# Reading a binder against molybdopterin synthase, one edit at a time

The surface at stake is a mixed one. Its centre is the exposed edge of a β-sheet, a row of small and greasy residues whose backbone is free to pair with a strand from a partner. On one side lies a helix with a nonpolar face; around the rim sit arginines and lysines, all positively charged. A binder here has to pair with the edge, cover the greasy patches and answer the charge.

The target is molybdopterin synthase catalytic subunit 1 from Actinomycetes, part of the machinery that builds the molybdenum cofactor. The binder is a 73-residue minibinder. Nothing here was measured in a laboratory: the structures and the outcomes alike come from a structure prediction model.

Target sequence: MHADHATTGAIMGEPISGGMPATTDATEGHDAAAAADGAARPLVGVREEPLSVDEVLAAVTHPRVGGVVTFLGVVRNHDDGKGVDGLDYSAHPTATDALTRLVQATLRRDGVVTVAAVHRTGHLDVGDLAVVLAVGAEHRGEAFEACRALIDDLKAEVPIWKHQLFDDGSDEWVGTP

Starting binder sequence: MKRVYDDPDADFPGVSPEEAAMIRRVFRAFKKYSKNAVLVIDDDDEDPNEFPLIVAYDFDDDDDLAAFLLSAN

A model of the two together, with the target as the first chain:
Amino acid sequence: MHADHATTGAIMGEPISGGMPATTDATEGHDAAAAADGAARPLVGVREEPLSVDEVLAAVTHPRVGGVVTFLGVVRNHDDGKGVDGLDYSAHPTATDALTRLVQATLRRDGVVTVAAVHRTGHLDVGDLAVVLAVGAEHRGEAFEACRALIDDLKAEVPIWKHQLFDDGSDEWVGTP
Amino acid sequence: MKRVYDDPDADFPGVSPEEAAMIRRVFRAFKKYSKNAVLVIDDDDEDPNEFPLIVAYDFDDDDDLAAFLLSAN
């Protein structure tokens, strides 16, 4: 005599005739309500999947943001007398923690509201996005100063290495111990 | 940080056709977010492996563009 309370709502489990699935996947994104408290969770990642500009821009959208500055690092064909066939990026296991620390520092700058920082690892072709950073701030100037500092600090402090591949099959390692 | 563009169809001197196509694609995507978006190509960035693109836009303030241009020096 124990689970009696649930039977009163014997509503048929038949889904709405629209066949509405549990697509309200709002379980992943209460973003409207969470955004009320600002960007408590910046987007930070070091990953092999291709980077998405749309993902980054969504992460820095916020009612208090008046300006956004985005830095994109694009694998280029830089010629030292050879064609560049691509780059391999390797990340030290601590790279995500290092990037997270820089993002948290950037969030503490005056006027900064939102930050996103994602770096790709693995093999990238010329034209692929290696890194996307974005800062949303109350004003665009604050976003620019913060984004520029973040770019510089990422390149100086986050342990991600490059291995350049040339189109003749040769390669060069940076910092091969 | 000397070259600022407001038109995705601009010429980008010194940029390969592949890079220019990617730049235009990216810049057009940002223009969907804000008509005030500007692209900055940072000629002072000395990274031989990555082409630096900076895209800036605002949502609300017209005077922020002027301040950004002064600070993007």

In the starting model, the binder's strand 3 (around E50 to Y57) pairs with the target's edge strand, from V68 to V74. Binder helix 1 lies across V53, L57, L72 and V74 of the target. Binder helix 2 meets the target's R140 and F144, while acidic binder residues face the target's R76, R148, K155 and K162. Each round below changes the running best, which at first is this starting design.

## 1. E19K/M22R/Y33V/E50S

What does E19K/M22R/Y33V/E50S do to affinity for the target? It is predicted to reduce it, by a large margin, so the starting design stays the running best.

Three of these positions are on helix 1. There, E19 forms a salt bridge with the target's R76, M22 packs against V74 and Y33 against L57. On strand 3, E50 lies against G73, hydrogen-bonds to Y89 and pairs with K162. With all four edits in place, the model no longer settles on a reliable pose, so there are no new contacts to read. Two edits add positive charge and one removes a negative charge, on a target surface already rich in positive charge; that is a plausible cause, though the round can't separate the four.

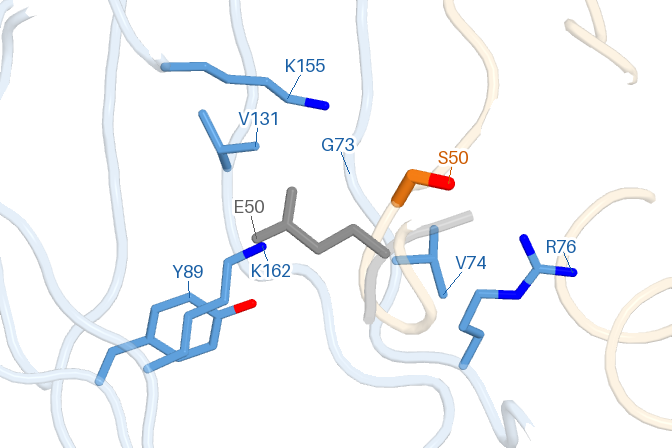
E50S on the binder, with the variant laid onto the earlier design's pose: old side chain gray, new one orange, and target residues G73, V74, R76, Y89, V131, K155 and K162 blue. These views use one predicted model apiece and draw its polar contacts as dashes; only those that persist from model to model count as bonds in the text.

## 2. V55W/L65W

How would you characterise the impact of V55W/L65W on the bound state? The bound state is predicted to be destabilised, and neither edit is carried forward.

V55 is in strand 3, where its backbone pairs with the target's T70. W55 keeps that pairing and adds packing against L72. L65, on helix 2, rests on R140, and W65 does the same. On contacts alone the variant looks no poorer, so they don't explain the result. Tryptophan is much larger than either residue it replaces, and the cost of fitting that bulk may be what the contacts fail to show.

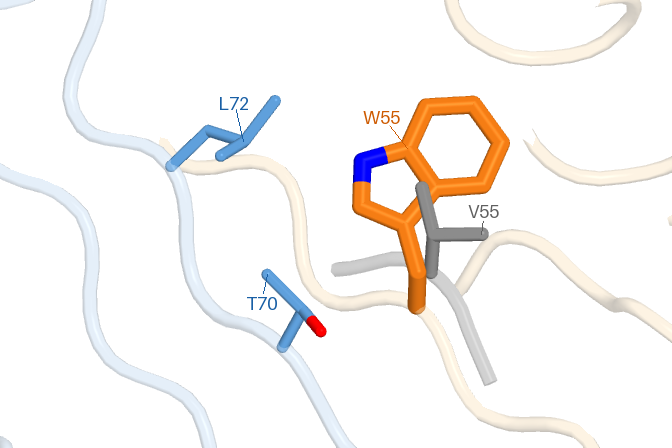
V55W on the binder, beside target residues T70 and L72.

## 3. M22Y/P52L

Suppose M22Y/P52L were introduced into the binder. What would happen to its binding? It would probably weaken, according to the model, and the starting design remains the running best.

M22 packs against the target's V74 from helix 1. Y22 loses that contact and only grazes G127 and L129. On strand 3, P52 sits on F71, and L52 still does. Elsewhere, the binder's Y33 lets go of L57. The larger, more polar tyrosine may suit the spot beside V74 less well than methionine, but P52L came along with it and can't be cleared.

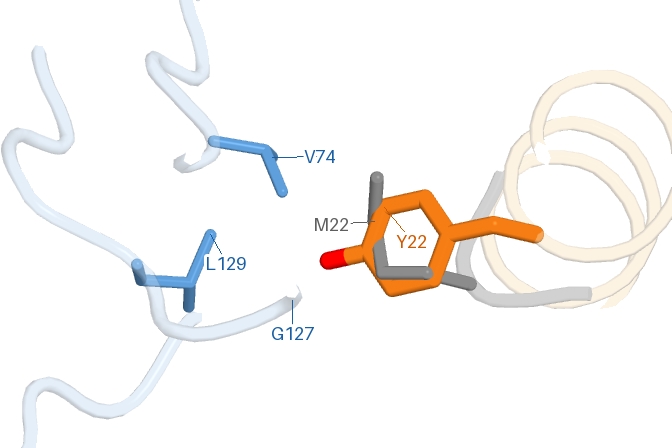
M22Y on the binder, beside target residues V74, G127 and L129.

## 4. E50D

Does E50D leave binding intact? No, the prediction is that it impairs binding, and E50 stays.

This is a single edit, so the effect belongs to it. E50 reaches three things on the target: G73, Y89 and K162. D50 loses all of them, picking up a salt bridge with K155 and a hydrogen bond from its own backbone to R76. The surroundings shift too: E19 loses its salt bridge with R76, N49 its backbone pairing with R76, and F30 its contact with V53, while I54 and Y57 gain packing on L72 and V69. Aspartate carries the same charge on a shorter side chain, so lost reach is the likely reason.

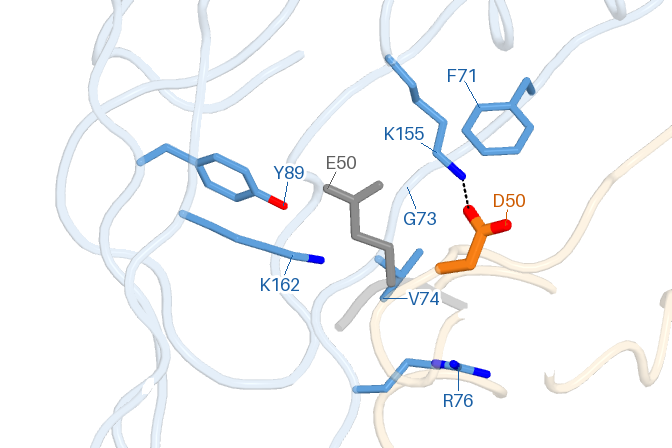
E50D on the binder, beside target residues F71, G73, V74, R76, Y89, K155 and K162.

## 5. N49Q/Y57A

Should the N49Q/Y57A variant be considered a downgrade from the running best? Yes, a downgrade by the model's estimate, so both edits are dropped.

N49 sits in the loop before strand 3. It pairs with R76 through its backbone, packs on L87 and K162, and hydrogen-bonds to Q164. Q49 keeps the pairing and L87, swaps K162 for V174, and loses Q164. Y57, near the end of strand 3, packs on L57 and V68; A57 keeps only its backbone pairing with V68. F30 also loses V53. Alanine is far smaller than tyrosine and leaves greasy target surface uncovered, a likely part of the loss, though N49Q may share in it.

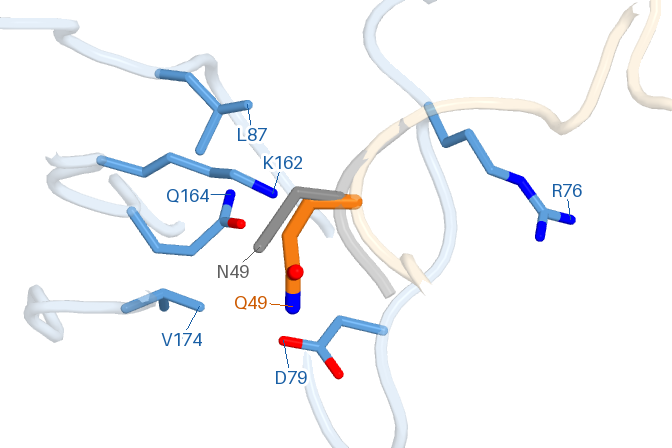
N49Q on the binder, beside target residues R76, D79, L87, K162, Q164 and V174.

## 6. L53T/D58Q

Would you order the L53T/D58Q variant of this binder? Does it bind the target better or worse than the running best? Worse; binding is predicted to drop, and the starting design stands.

L53, in the middle of strand 3, both pairs with and packs on the target's L72. T53 does neither, touching F71 instead. At the strand's end, D58 makes only faint contact with the target, while Q58 gains backbone pairing and packing with V68. E50 gains a salt bridge with K155, but D47 loses its own to that lysine, and N49 loses its pairing with R76. Threonine is smaller and more polar than leucine, a poorer match for L72, which may outweigh what Q58 gains.

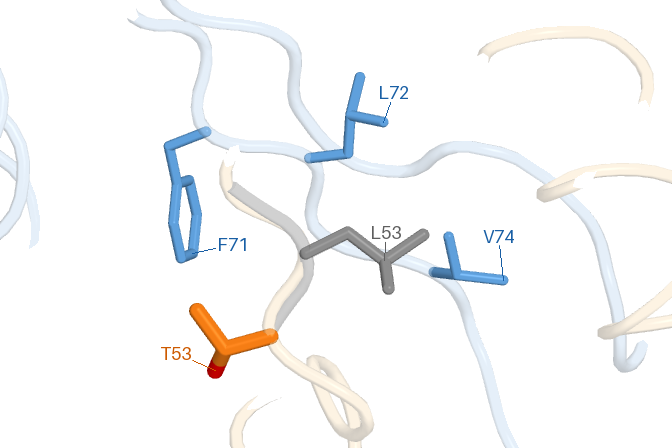
L53T on the binder, beside target residues F71, L72 and V74.

## 7. F30L

What does F30L do to affinity for the target? It is expected to reduce it, and F30 is kept.

Again the edit stands alone. F30 lies on helix 1 and touches three target residues: V53, L57 and T70. L30 keeps only L57. Both side chains are nonpolar, so greasiness is hardly the issue. More likely, the smaller leucine, without an aromatic ring, covers less of this patch.

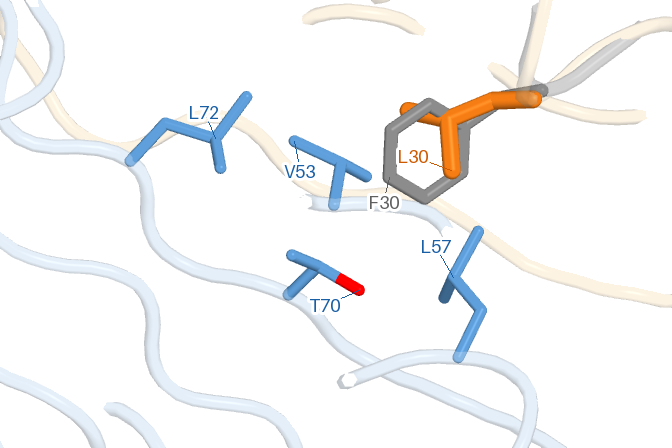
F30L on the binder, beside target residues V53, L57, T70 and L72.

## 8. M22Y/Y57V

How would you characterise the impact of M22Y/Y57V on the bound state? The bound state is destabilised in the prediction, and the running best doesn't change.

This time Y22 does hold on to V74, the contact it lost in round 3. V57 keeps its backbone pairing and packing with V68 but gives up L57. Binder residue Y33 loses L57 as well, so the target's helix is less well covered. Valine is smaller than tyrosine, which fits the lost contact; whether Y22 adds to the harm can't be told from this pair.

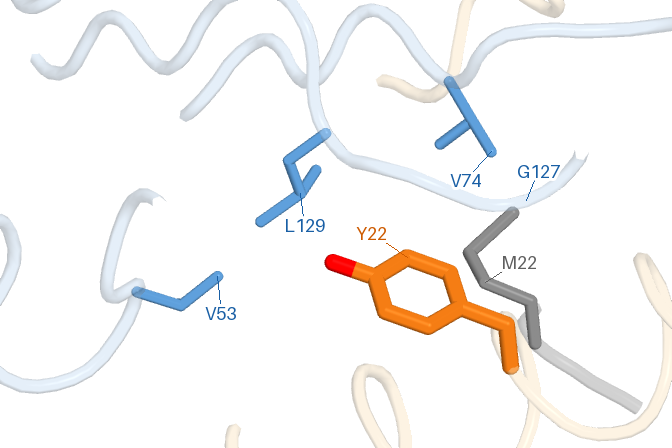
M22Y on the binder, beside target residues V53, V74, G127 and L129.

## 9. M22Y/L53I/D64Y/L65E

Suppose M22Y/L53I/D64Y/L65E were introduced into the binder. What would happen to its binding? It would likely weaken badly in the model's view, and none of the four is kept.

M22 and L53 cover V74 and L72, while D64 and L65, at the start of helix 2, both lie against R140. The variant yields no dependable pose, so what the new side chains would touch is unknown. D64Y removes a negative charge beside R140 and L65E adds one next door, so charge alone doesn't give a tidy account. The collapse belongs to the set.

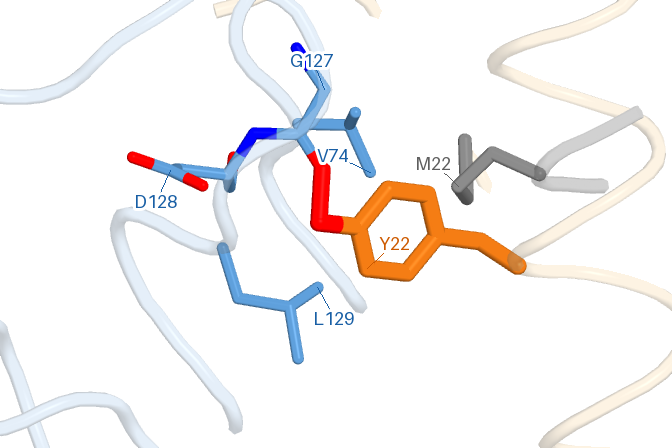
M22Y on the binder, beside target residues V74, G127, D128 and L129.

## 10. F30W/Y33H/D47L/D64N

Does F30W/Y33H/D47L/D64N leave binding intact? No, it is predicted to impair binding, and the starting design holds its place.

W30 keeps L57 and T70 and trades V53 for V68. H33 moves from L57 to T61. D47, in the loop before strand 3, has salt bridges with K155 and K162; L47 loses both and packs on F71. N64 stays against R140 and adds a hydrogen bond from its backbone. E18 gains V126, while E50 loses G73 and F51 loses R76. Trading a charged residue that faces two lysines for a neutral one is a likely cost, but four edits share the result.

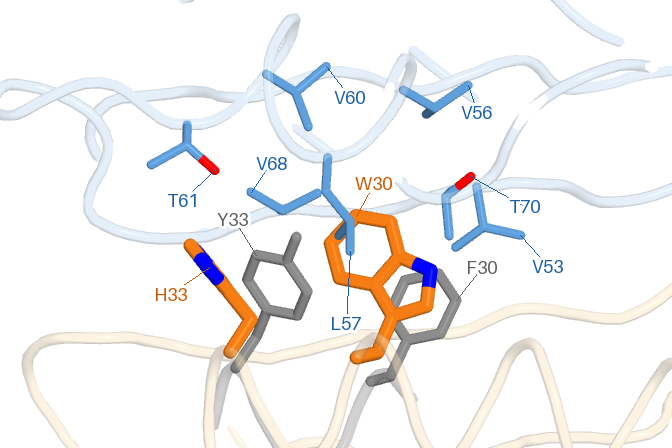
F30W and Y33H on the binder, beside target residues V53, V56, L57, V60, T61, V68 and T70.

## 11. E19R

Should the E19R variant be considered a downgrade from the running best? Yes, and a severe one by prediction, so E19 remains.

E19 packs on the target's R76 and forms a salt bridge with it. With R19, the model finds no pose it can trust. Here one edit carries the whole effect. Arginine puts a positive charge where a negative one faced R76, so repulsion between like charges is the natural inference. It also fits round 1, where E19K was among the edits.

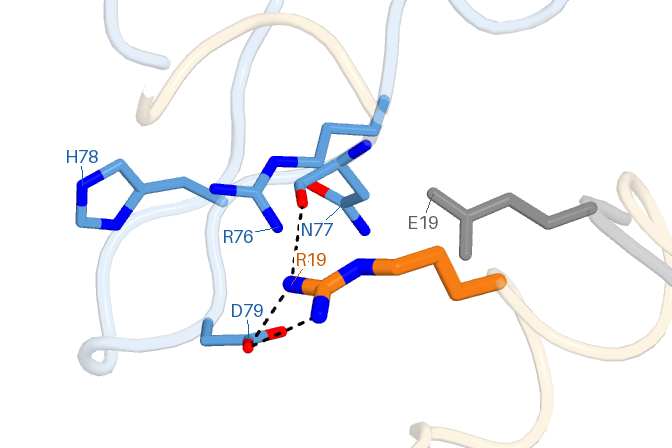
E19R on the binder, beside target residues R76, N77, H78 and D79.

## 12. M22Q/E50L

Would you order the M22Q/E50L variant? Does it bind the target better or worse than the running best? Better, and by a wide margin in the prediction; both edits are carried forward.

Q22 keeps V74, adds packing on G127 and L129, and its side chain hydrogen-bonds to the backbone of G127. L50 gives up E50's links to Y89 and K162, but packs on G73, V75 and A130. Around them, K32 gains a salt bridge with D54, Y33 a hydrogen bond to the backbone of A58, and E18 a contact with V126. E19 loses its salt bridge with R76, and D47 its one with K155. A nonpolar leucine suits the small, nonpolar residues around position 50, a likely contributor, though the two edits aren't separated.

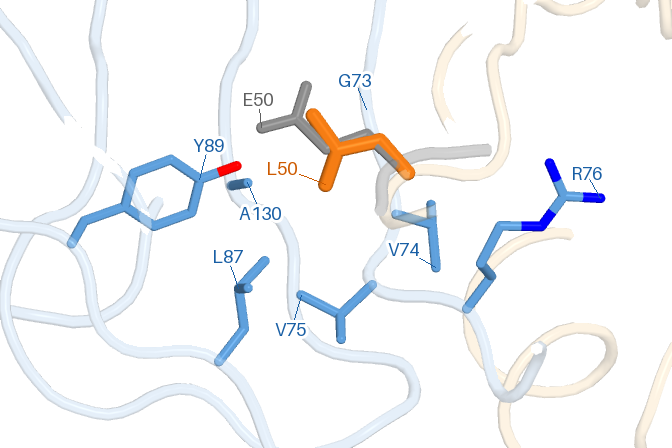
E50L on the binder, beside target residues G73, V74, V75, R76, L87, Y89 and A130.

## 13. F51L

What does F51L do to affinity for the target? It is predicted to raise it, and L51 joins Q22 and L50 in the running best.

F51 sits on strand 3, paired with V74 through its backbone and packed on V74 and R76. L51 keeps every one of those contacts. The only gain is at a distance, where the binder's D45 forms a salt bridge with K155. That added pairing of opposite charges may help, but the contacts at position 51 itself don't explain the improvement.

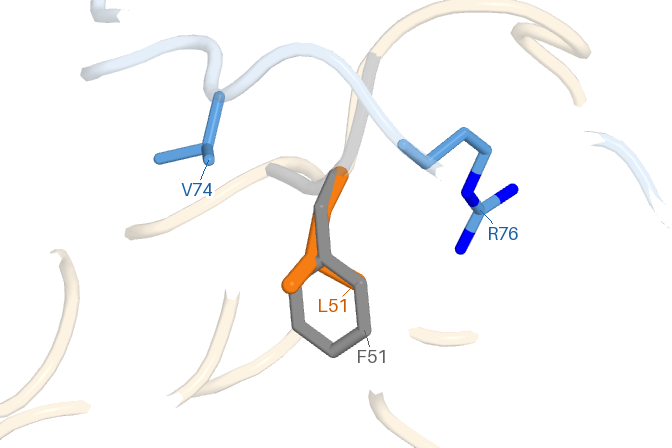
F51L on the binder, beside target residues V74 and R76.

## 14. E18A/F30H/E46D/D58S

How would you characterise the impact of E18A/F30H/E46D/D58S on the bound state? The bound state is predicted to be stabilised, and all four edits are carried forward.

A18 still packs on V126, as E18 did. H30 gives up V53 but keeps L57 and T70, and adds a hydrogen bond to T70. Position 46, in a loop, has no steady contact before or after. S58 loses D58's salt bridge with R140, and D64 loses one too, but D63 now supplies one. V55 and A56 each lose a packing contact. Histidine keeps an aromatic ring and brings polarity that suits T70, a possible source of the gain; the round can't assign credit.

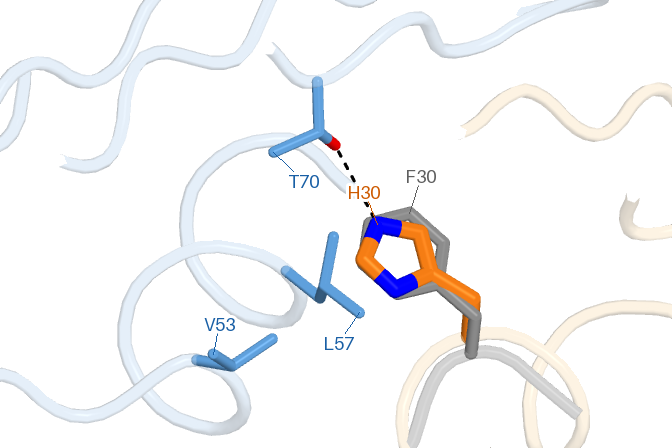
F30H on the binder, beside target residues V53, L57 and T70.

## 15. L50M/F68V

Suppose L50M/F68V were introduced into the binder. What would happen to its binding? It would probably weaken, the model suggests, and the round 14 design stays the running best.

L50 packs on G73, V75 and A130; M50 keeps only G73. On helix 2, F68 covers R140, G141 and F144, and V68 loses G141. Both positions stay nonpolar but touch less of the target. Valine is smaller than phenylalanine and has no ring to set against F144, which may be part of the loss.

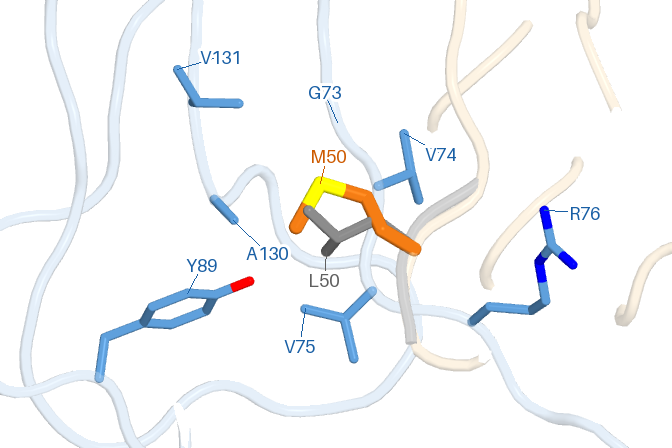
L50M on the binder, beside target residues G73, V74, V75, R76, Y89, A130 and V131.

## 16. K32R/N49D

Does K32R/N49D leave binding intact? Yes, essentially untouched in the prediction; with no gain to bank, the running best keeps K32 and N49.

R32 holds the same salt bridge with D54 as K32, as expected when one positive residue replaces another. D49 keeps its backbone pairing with R76, its hydrogen bond to Q164 and its packing on L87. It trades V174 for K162, with a salt bridge there, and adds a hydrogen bond to H78. The new contacts look favorable, yet they bring no predicted benefit.

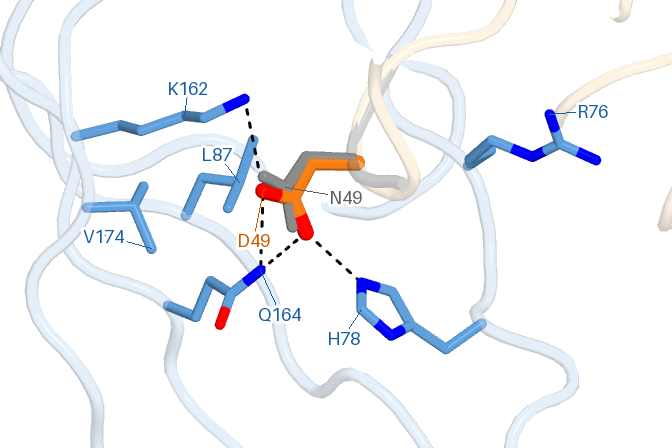
N49D on the binder, beside target residues R76, H78, L87, K162, Q164 and V174.

## 17. N49D/Y57M

Should the N49D/Y57M variant be considered a downgrade from the running best? Yes, a downgrade as modelled, and neither edit is kept.

D49 makes the same contacts as in round 16, where it did no visible harm beside K32R. Suspicion therefore falls on Y57M, although the two rounds differ in more than that. M57 keeps its backbone pairing and packing with V68, so its own contacts don't show a fault; L65 does lose R140. Losing tyrosine's aromatic ring may matter in a way the contacts miss.

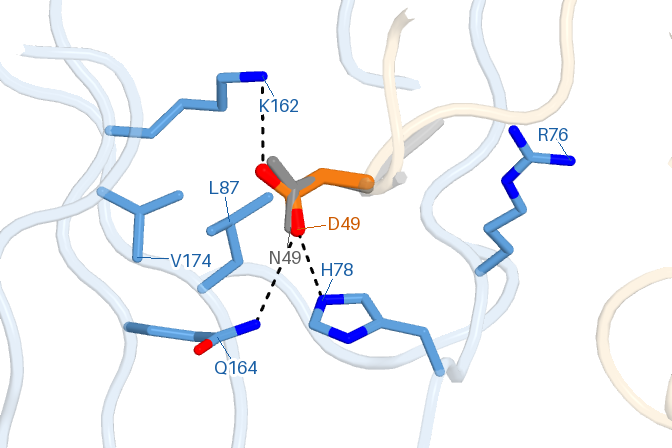
N49D on the binder, beside target residues R76, H78, L87, K162, Q164 and V174.

## The design that comes out ahead

The overall best is the round 14 design, which carries E18A/M22Q/F30H/E46D/E50L/F51L/D58S relative to the start. It is predicted to bind far better than the starting design, in a pose the model is confident about.

Final binder sequence: MKRVYDDPDADFPGVSPAEAAQIRRVFRAHKKYSKNAVLVIDDDDDDPNLLPLIVAYSFDDDDDLAAFLLSAN

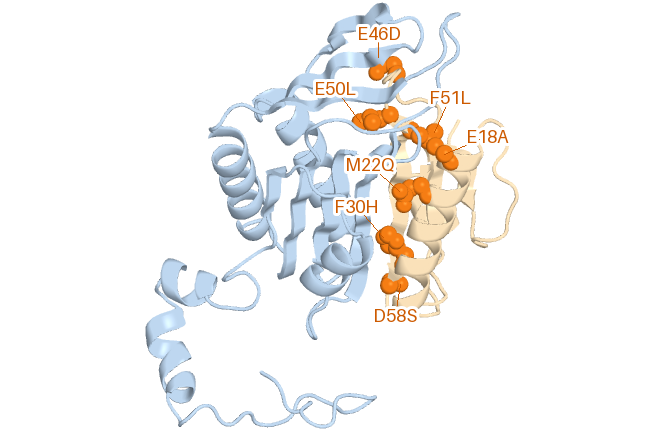
The whole final complex, with the target pale blue, the binder pale orange and the side chains that differ from the start shown as orange spheres.

## What this target wants from a binder

The predictions favor a strand that pairs with the target's edge from V68 to V74 and carries nonpolar side chains. Leucine is the best residue seen at position 50, over G73, V75 and A130: aspartate alone did worse, while serine and methionine failed in company. Leucine also beat phenylalanine at 51. At 53, leucine covers L72, and threonine and isoleucine appeared only in losing sets. Y57 is worth keeping, since alanine, valine and methionine all lost, though never alone.

On helix 1, position 30 favors an aromatic residue that reaches T70. Leucine alone did worse there, and histidine arrived in a winning set, but tryptophan sat in a losing one, so a ring is no guarantee. Position 22 seems to suit glutamine, which reaches G127, better than tyrosine or arginine, though no edit there was tested alone.

Charge is the firmest warning. Keep position 19 free of positive charge: arginine alone was ruinous beside R76, even though the final design doesn't need the original salt bridge. Acids at 45 and 47 suit K155 and K162, and one at 63 suits R140, next to F68, which covers F144. Position 49 is more forgiving, with asparagine and aspartate looking interchangeable.